Client: The target is a bacterial DUF971 domain-containing protein, possibly just one domain of it, and the binder is a nanobody.

Target sequence: MDPKQIDTDDQGRLRISWKDGQTTHYTPRQLRLACPCAQCVEEWTGAKLLDPDTVPENILLLETELVGRYALNFKWSDFHSTGIFSFDMLRRMAGLEP

Starting design: QVQLVESGGGSVQAGGSLRLSCAASGSTLSDYIVGWFRQAPGKEREGVAALSYSGSSTYYADSVKGRFTVSLDNAKNTVYLQMNSLKPEDTALYYCAAIPRIRLYEGTLVSPVYWGQGTQVTVSA

Predicted structure:
Amino acid sequence: MDPKQIDTDDQGRLRISWKDGQTTHYTPRQLRLACPCAQCVEEWTGAKLLDPDTVPENILLLETELVGRYALNFKWSDFHSTGIFSFDMLRRMAGLEP
Amino acid sequence: QVQLVESGGGSVQAGGSLRLSCAASGSTLSDYIVGWFRQAPGKEREGVAALSYSGSSTYYADSVKGRFTVSLDNAKNTVYLQMNSLKPEDTALYYCAAIPRIRLYEGTLVSPVYWGQGTQVTVSA
């Protein structure tokens, strides 16, 4: 499912309006804790490498970039930017079908 | 669109202080995430400090926590970076950036970051 619109709401959450008419919200911290990159998740075991206590409660989402036609890349205020969040993953995080 | 002009850079001895200013025109900075970034020669640009919308939250890189303070003056449409206890490692070209709300519409992501020209900070031992 492809997004129709992506923006940031007044609370600083990522808001995705999907082409199926659904809307999902993600806090910057929620996204940071879910980062799937090799620095945050061990490639072979799937174990989390990211210590959640190192992620500030008030972490900010500084940048969002489109990756191909299928994903987003983020930069947070801790300057982490190596994760690729597919639209399928973003839908699953919100309990929606891909 | 917003235009950003940094000022307040210069040379100081280690332990000194500087205050950088980022004056904006064309749009109100309270509608942006505003960040300070720096780049030393031969290194990648790194983030230093940031303010959320209307200055409601602040963030600092670990290397500057307790020494640097970011603030917003809405009346002057200006963001400041107060830099105390400066170290030679803080030597860099400092940029402010205004990061608009993210927007993608019909497969096009429109997310331009507005950058200033930068102001040099040099800290001697």

What does the site look like?

Consultant: It centers on the target's strand residues Lys4 to Thr8 and Leu62 to Val67, with neighboring loops that include Leu60, Ser77 and Phe79. Numbering runs sequentially along each chain, without an antibody scheme. All structures and binding effects here are inferred by computation, not observed. Each round is compared with the reference, the best design so far.

Client: Does P112S, in the binder's CDR3, improve predicted binding, or is it a liability?

Consultant: Neither; it is predicted to be neutral. Proline and serine both lack a lasting contact with the target, and the starting design remains the reference.

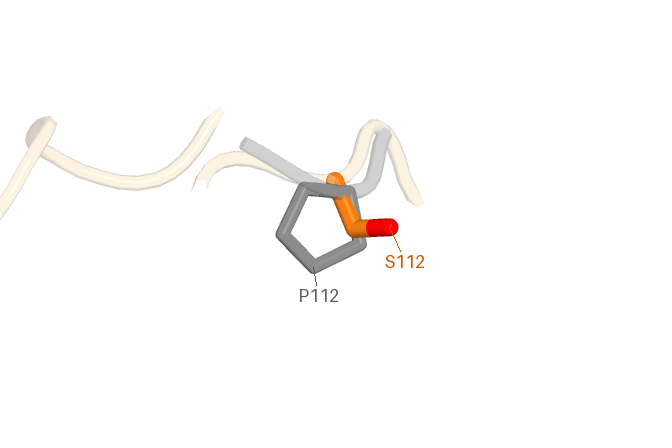
P112S, with no target residue near enough to draw; close-ups show the old side chain in gray, the new in orange and target residues in blue. In every panel, a dashed line is a polar contact in that particular model; the discussion ignores those that don't recur across predictions.

Client: Does I99W render the binder less effective?

Consultant: Yes, less effective in the prediction. Ile99 in CDR3 rests against the target's Leu62, while the tryptophan variant has no reliable pose. The large ring may not fit there.

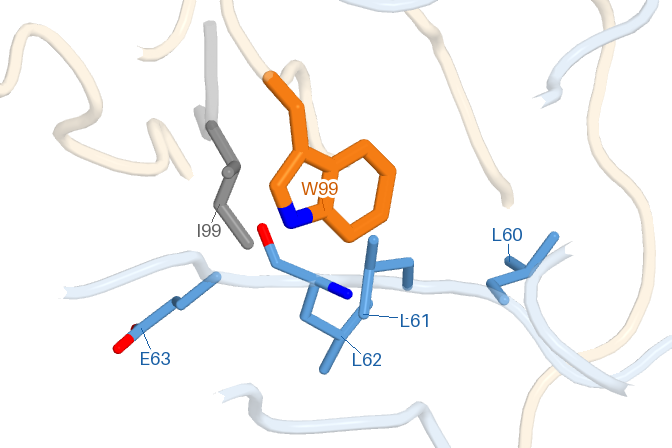
I99W with target residues Leu60 to Glu63.

Client: What's the verdict on I99T?

Consultant: Unfavorable: weaker predicted binding, again without a trustworthy pose. Threonine is branched like isoleucine but smaller and polar. With tryptophan also faring worse, I infer that the target's Leu62 favors a medium-sized hydrophobic partner.

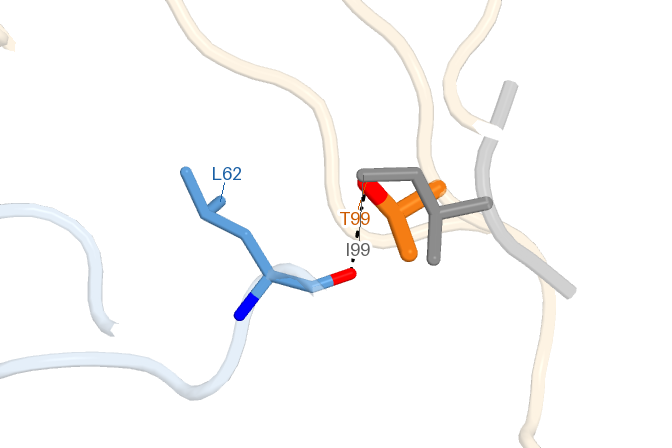
I99T with the target's Leu62.

Client: Is the Y53A variant predicted to bind less well than the reference?

Consultant: Yes, weaker binding is predicted. Tyr53 in CDR2 lies against the target's Thr8, and alanine probably cannot cover that surface. The variant's placement is too uncertain to say more.

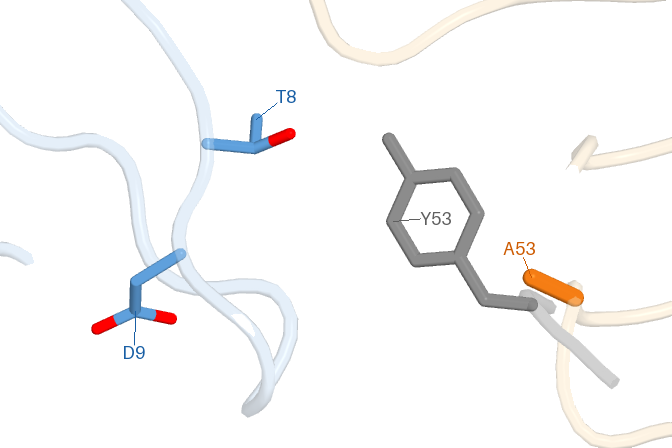
Y53A with the target's Thr8 and Asp9.

Client: Does R101E cost us anything?

Consultant: Yes, binding is predicted to suffer. Arg101 in CDR3 touches the target's Thr8 and forms a salt bridge with its Asp10. Glutamate could turn that attraction into repulsion, though no dependable pose emerges to show it.

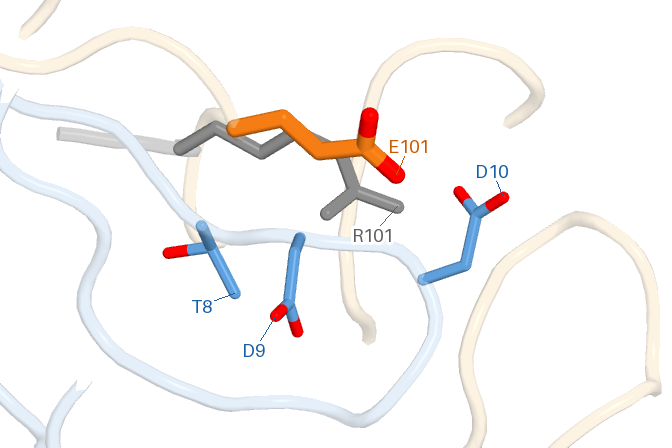
R101E with the target's Thr8, Asp9 and Asp10.

Client: Rank Y59S against the reference: which is predicted to bind more strongly?

Consultant: Neither; the models look equivalent. Tyr59 in CDR2 leans on the target's Ser77, whereas serine only grazes its Asn58. The ring seems dispensable at this stage, but a tie leaves the reference unchanged.

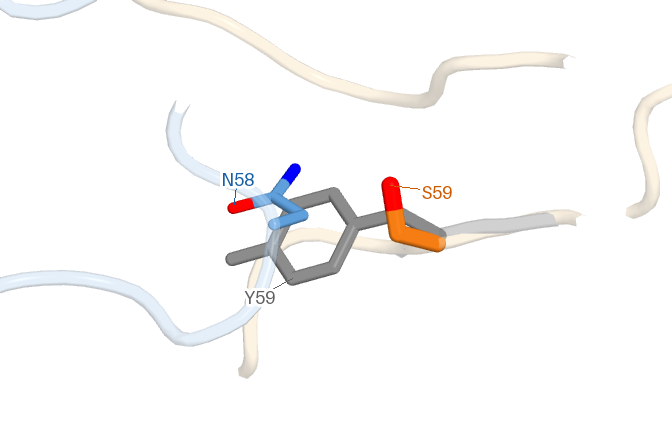
Y59S with the target's Asn58.

Client: Is S57H an improvement or a liability?

Consultant: Neither, by prediction, so it is not kept. Ser57 in CDR2 has no steady partner, and histidine just brushes the target's Gln11. Binder Leu104 trades the target's Leu66 for Thr64, and binder Val110 meets Glu65, with no evident net benefit.

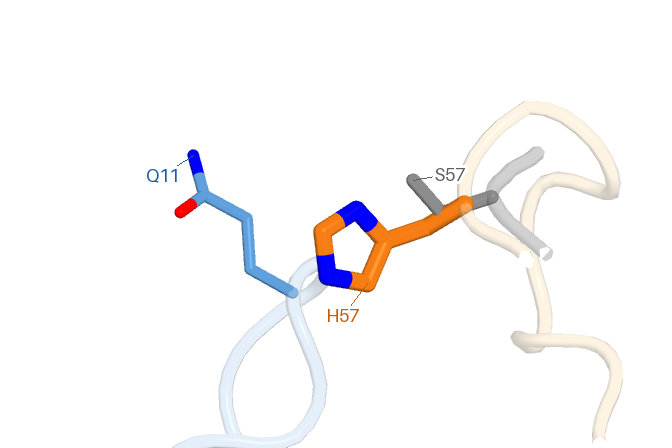
S57H with the target's Gln11.

Client: Does E106K make the binder less effective?

Consultant: No; it is expected to be about equally effective. Glu106 in CDR3 has a backbone-to-backbone hydrogen bond with the target's Lys4. Lysine holds no lasting contact, but binder Leu109 now reaches the target's Ile6, which may compensate.

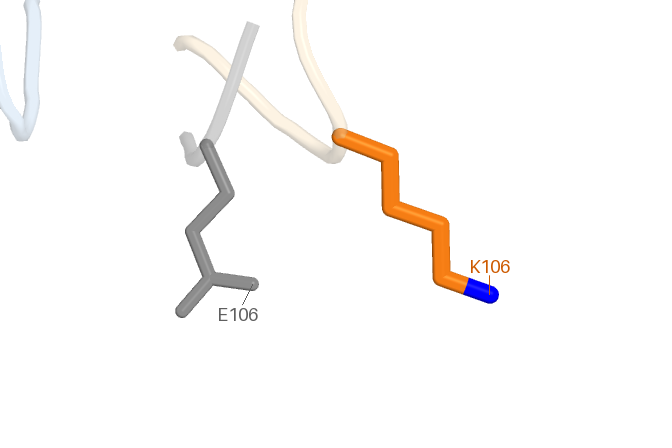
E106K, with no target residue close enough to draw.

Client: And the verdict on E106D?

Consultant: Indifferent: no real predicted change. The shorter aspartate retains the main-chain bond to the target's Lys4. Since both charges are tolerated, this side chain appears to matter little. Glu106 stays.

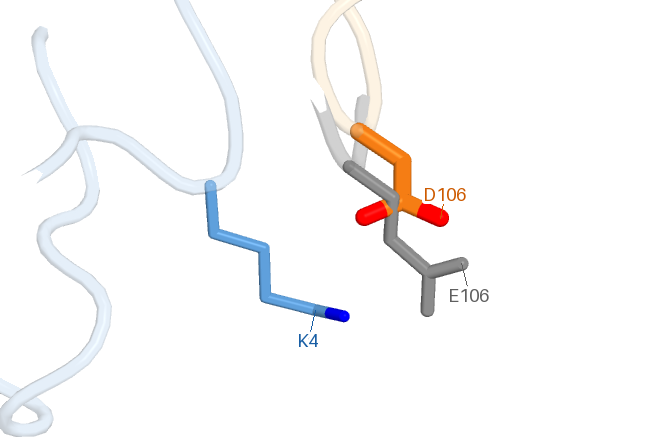
E106D with the target's Lys4.

Client: Is A50M expected to bind less well than the reference?

Consultant: Yes, weaker binding is expected. Ala50 in CDR2 lightly touches the target's Leu60 and Leu62, and with methionine the binder has no convincing placement. Methionine suits leucines chemically, so lack of room is a plausible explanation.

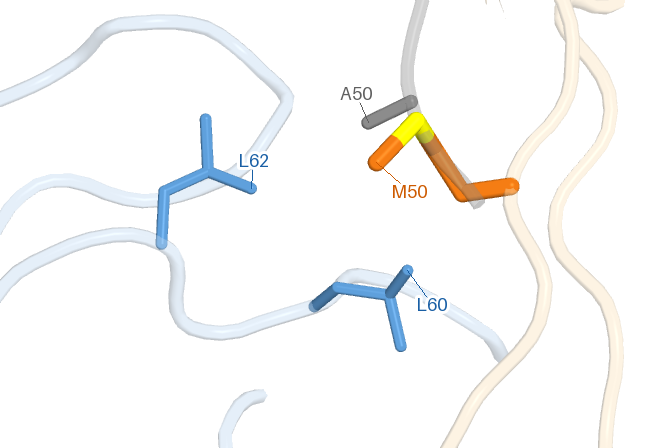
A50M with the target's Leu60 and Leu62.

Client: Does L104I cost us any predicted binding?

Consultant: No, it gains predicted binding and becomes the reference. Both residues at this CDR3 position hydrogen-bond backbone to backbone with the target's Ile6 and nestle against Ile6 and Leu66. Binder Arg103 adds a hydrogen bond to the target's Gln5. Isoleucine's branching favors an extended backbone and may steady the pairing, but the largely unchanged contacts don't settle the cause.

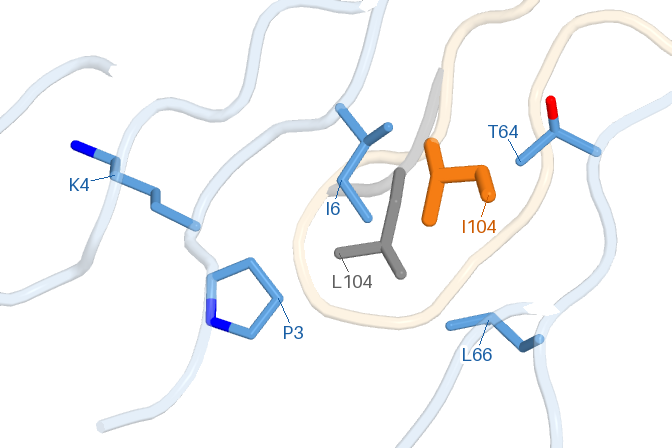
L104I with target residues including Ile6, Thr64 and Leu66.

Client: Which is predicted to bind more strongly, V110R or that reference?

Consultant: The variant appears stronger in the model and takes over as reference, carrying Ile104 along. Val110 in CDR3 has no steady contact, whereas arginine lies along the target's Glu65 and forms a salt bridge with it. Binder Ile102 also gains the target's Leu14 and Leu61, and Ile104 gains Thr64. The charge pairing and added packing seem to outweigh the loss of the Arg103 bond to Gln5 and of the contacts from binder Tyr105 and Glu106 to Lys4.

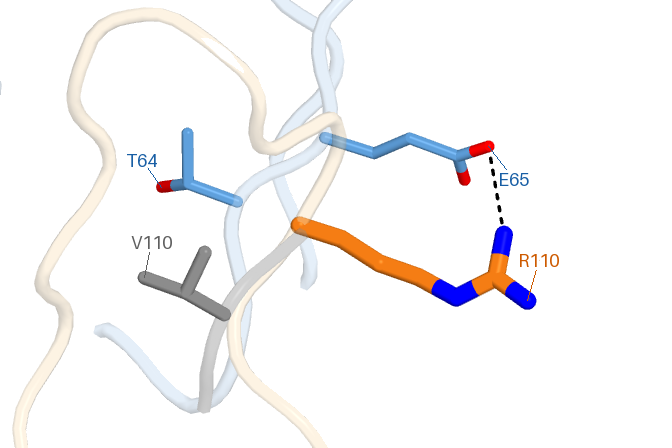
V110R with the target's Thr64 and Glu65.

Client: On this background, does I99W help or hinder?

Consultant: It is a large predicted liability. Ile99 still sits against the target's Leu62, and tryptophan again leaves the binder without a credible pose. The gains elsewhere apparently create no room for it.

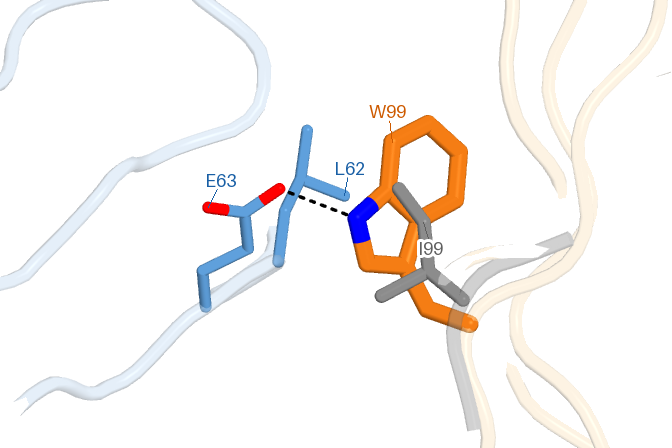
I99W with the target's Leu62 and Glu63.

Client: Does I104E render the binder less effective?

Consultant: Yes, according to the prediction. Ile104 has its backbone bond to the target's Ile6 and fits against Ile6, Thr64 and Leu66; glutamate merely skims Lys4, Gln5 and Ile6. The binder shifts, gaining contacts with the target's Thr8 and Phe79 but losing those of its own Ile33 and Tyr59 with Leu62, Asn58 and Ser77. A charge is probably ill suited to this hydrophobic patch, which accepts leucine and isoleucine.

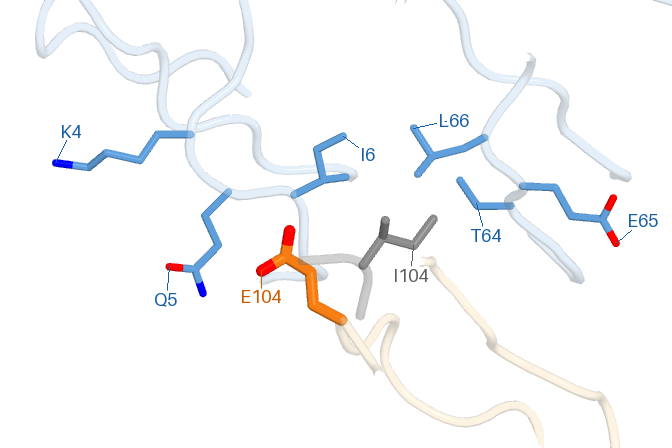
I104E with target residues Lys4 to Ile6 and Thr64 to Leu66.

Client: What's the verdict on S57L?

Consultant: Unfavorable: weaker computed binding. Ser57 now grazes the target's Asn58, and leucine presses against it more fully. The contacts don't explain the decline, but as with histidine, a bigger side chain here brings no advantage.

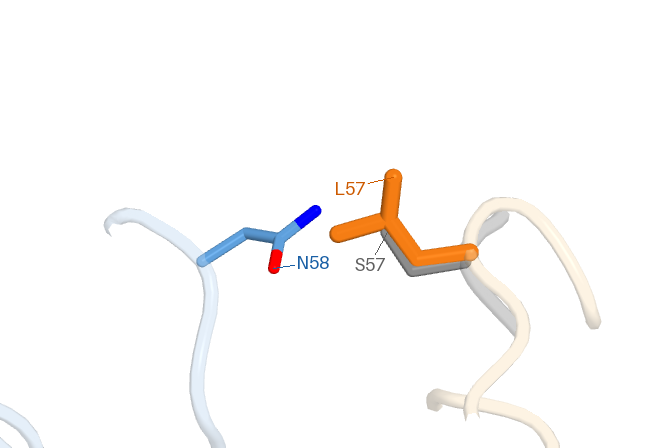
S57L with the target's Asn58.

Client: Would the I102F variant be expected to bind less well than the reference?

Consultant: Yes, much weaker binding is predicted. Ile102 in CDR3 tucks among the target's Ile6, Asp7, Leu14, Leu61 and Thr64. Phenylalanine keeps the backbone bond to Thr8 and touches Asp7, Thr8 and Thr64, but loses Ile6, Leu14 and Leu61. Binder Ala61 also leaves the target's Phe79, and new contacts from binder Arg103 and Ser111 don't make up the difference. I infer that the ring cannot enter the hydrophobic recess that isoleucine fills.

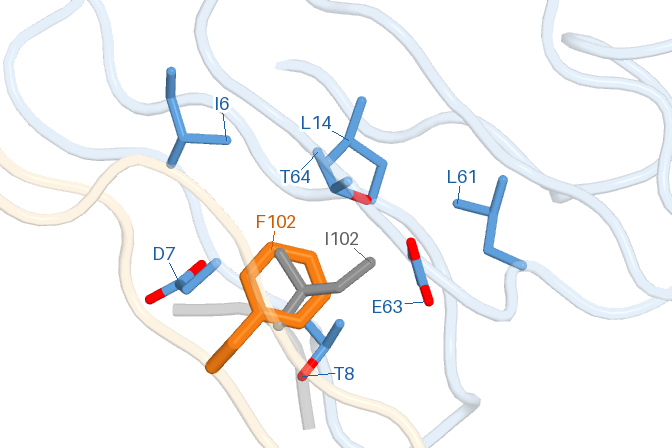
I102F with target residues including Ile6, Thr8, Leu14, Leu61 and Thr64.

Client: Is any predicted binding lost with L109R?

Consultant: No, it is predicted to gain, and it becomes the reference. Leu109 in CDR3 lies against the target's Leu66 and shares a backbone hydrogen bond with it. Arginine preserves both and adds hydrogen bonds to the backbone of Leu66 and Gly68, while binder Ile102 picks up the target's Glu63. Arginine's hydrocarbon stem probably stands in for leucine while its polar tip supplies the extra bonds.

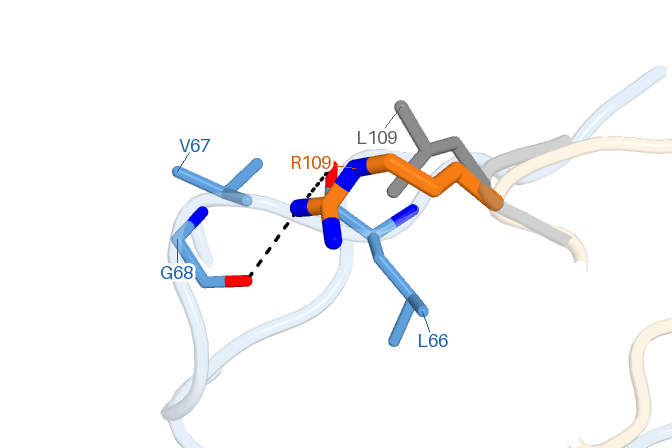
L109R with the target's Leu66, Val67 and Gly68.

Client: How does P112S rank against this reference?

Consultant: The reference is predicted to bind more strongly. Pro112 has no steady contact, and serine gains one with the target's Glu63. However, binder Ile33 loses the target's Leu62 and Tyr59 loses Leu60 and its bond to Asn58, while new contacts form with Leu60, Ser77 and Phe79. This substitution was neutral in the starting design, so proline's rigidity may matter only once CDR3 is seated as it is now.

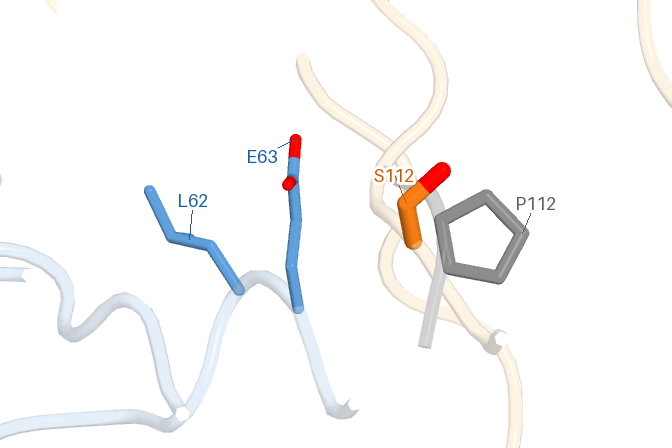
P112S with the target's Leu62 and Glu63.

Client: Does R103K improve predicted binding, or is it a liability?

Consultant: Neither; the prediction is about the same, and Arg103 stays. This CDR3 arginine only brushes the target's Ile6 and Asp7. Lysine keeps the positive charge and is similarly loose beside Gln5, Ile6 and Asp7.

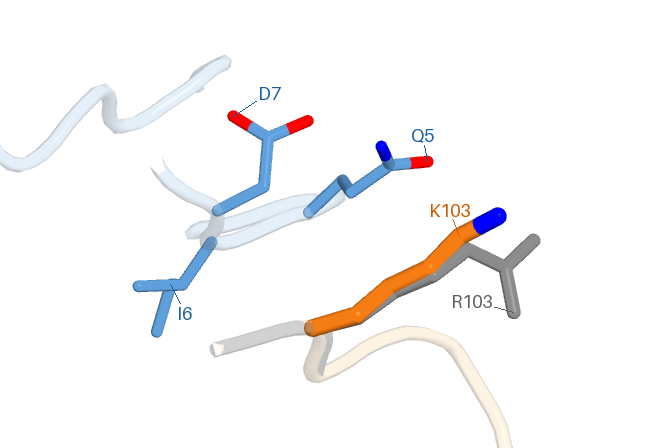
R103K with the target's Gln5, Ile6 and Asp7.

Client: Which design is best overall?

Consultant: The one carrying L104I, V110R and L109R. It is predicted to bind far better than the start, with a confidently modelled interface.

Final design: QVQLVESGGGSVQAGGSLRLSCAASGSTLSDYIVGWFRQAPGKEREGVAALSYSGSSTYYADSVKGRFTVSLDNAKNTVYLQMNSLKPEDTALYYCAAIPRIRIYEGTRRSPVYWGQGTQVTVSA

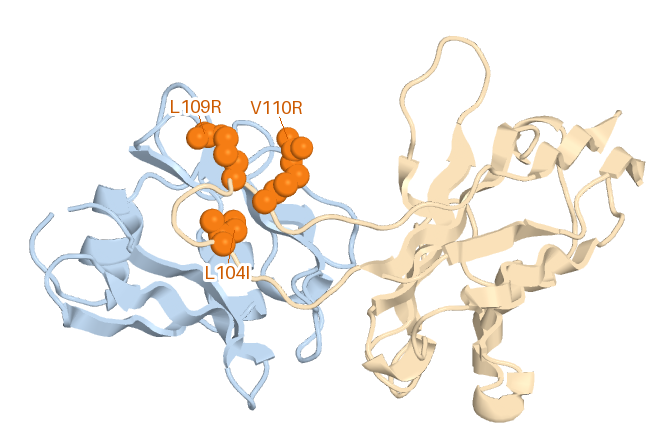
The whole final complex, with the target in pale blue, the binder in pale orange and side chains that differ from the start as orange spheres.

Client: So what does this target want from a binder?

Consultant: The predictions favor a CDR3 that pairs with the target's backbone at Ile6 and Leu66 and presents medium-sized aliphatic side chains: Ile99 against the target's Leu62, Ile102 among Ile6, Leu14 and Leu61, and Ile104 against Ile6, Thr64 and Leu66. They favor arginine at binder position 109 for backbone hydrogen bonds, and at 110 for the target's Glu65. Around this core, binder Ile33 and Tyr59 cover the target's Leu60 region, and framework residues Phe37 and Ala61 meet its Phe79.

Binder positions 103 and 106 tolerate the substitutions tried. The predictions argue against large rings at 99 or 102, threonine at 99, negative charge at 101 or 104, methionine at 50 and leucine at 57. They also favor retaining Tyr53 and, with the improved CDR3, Pro112.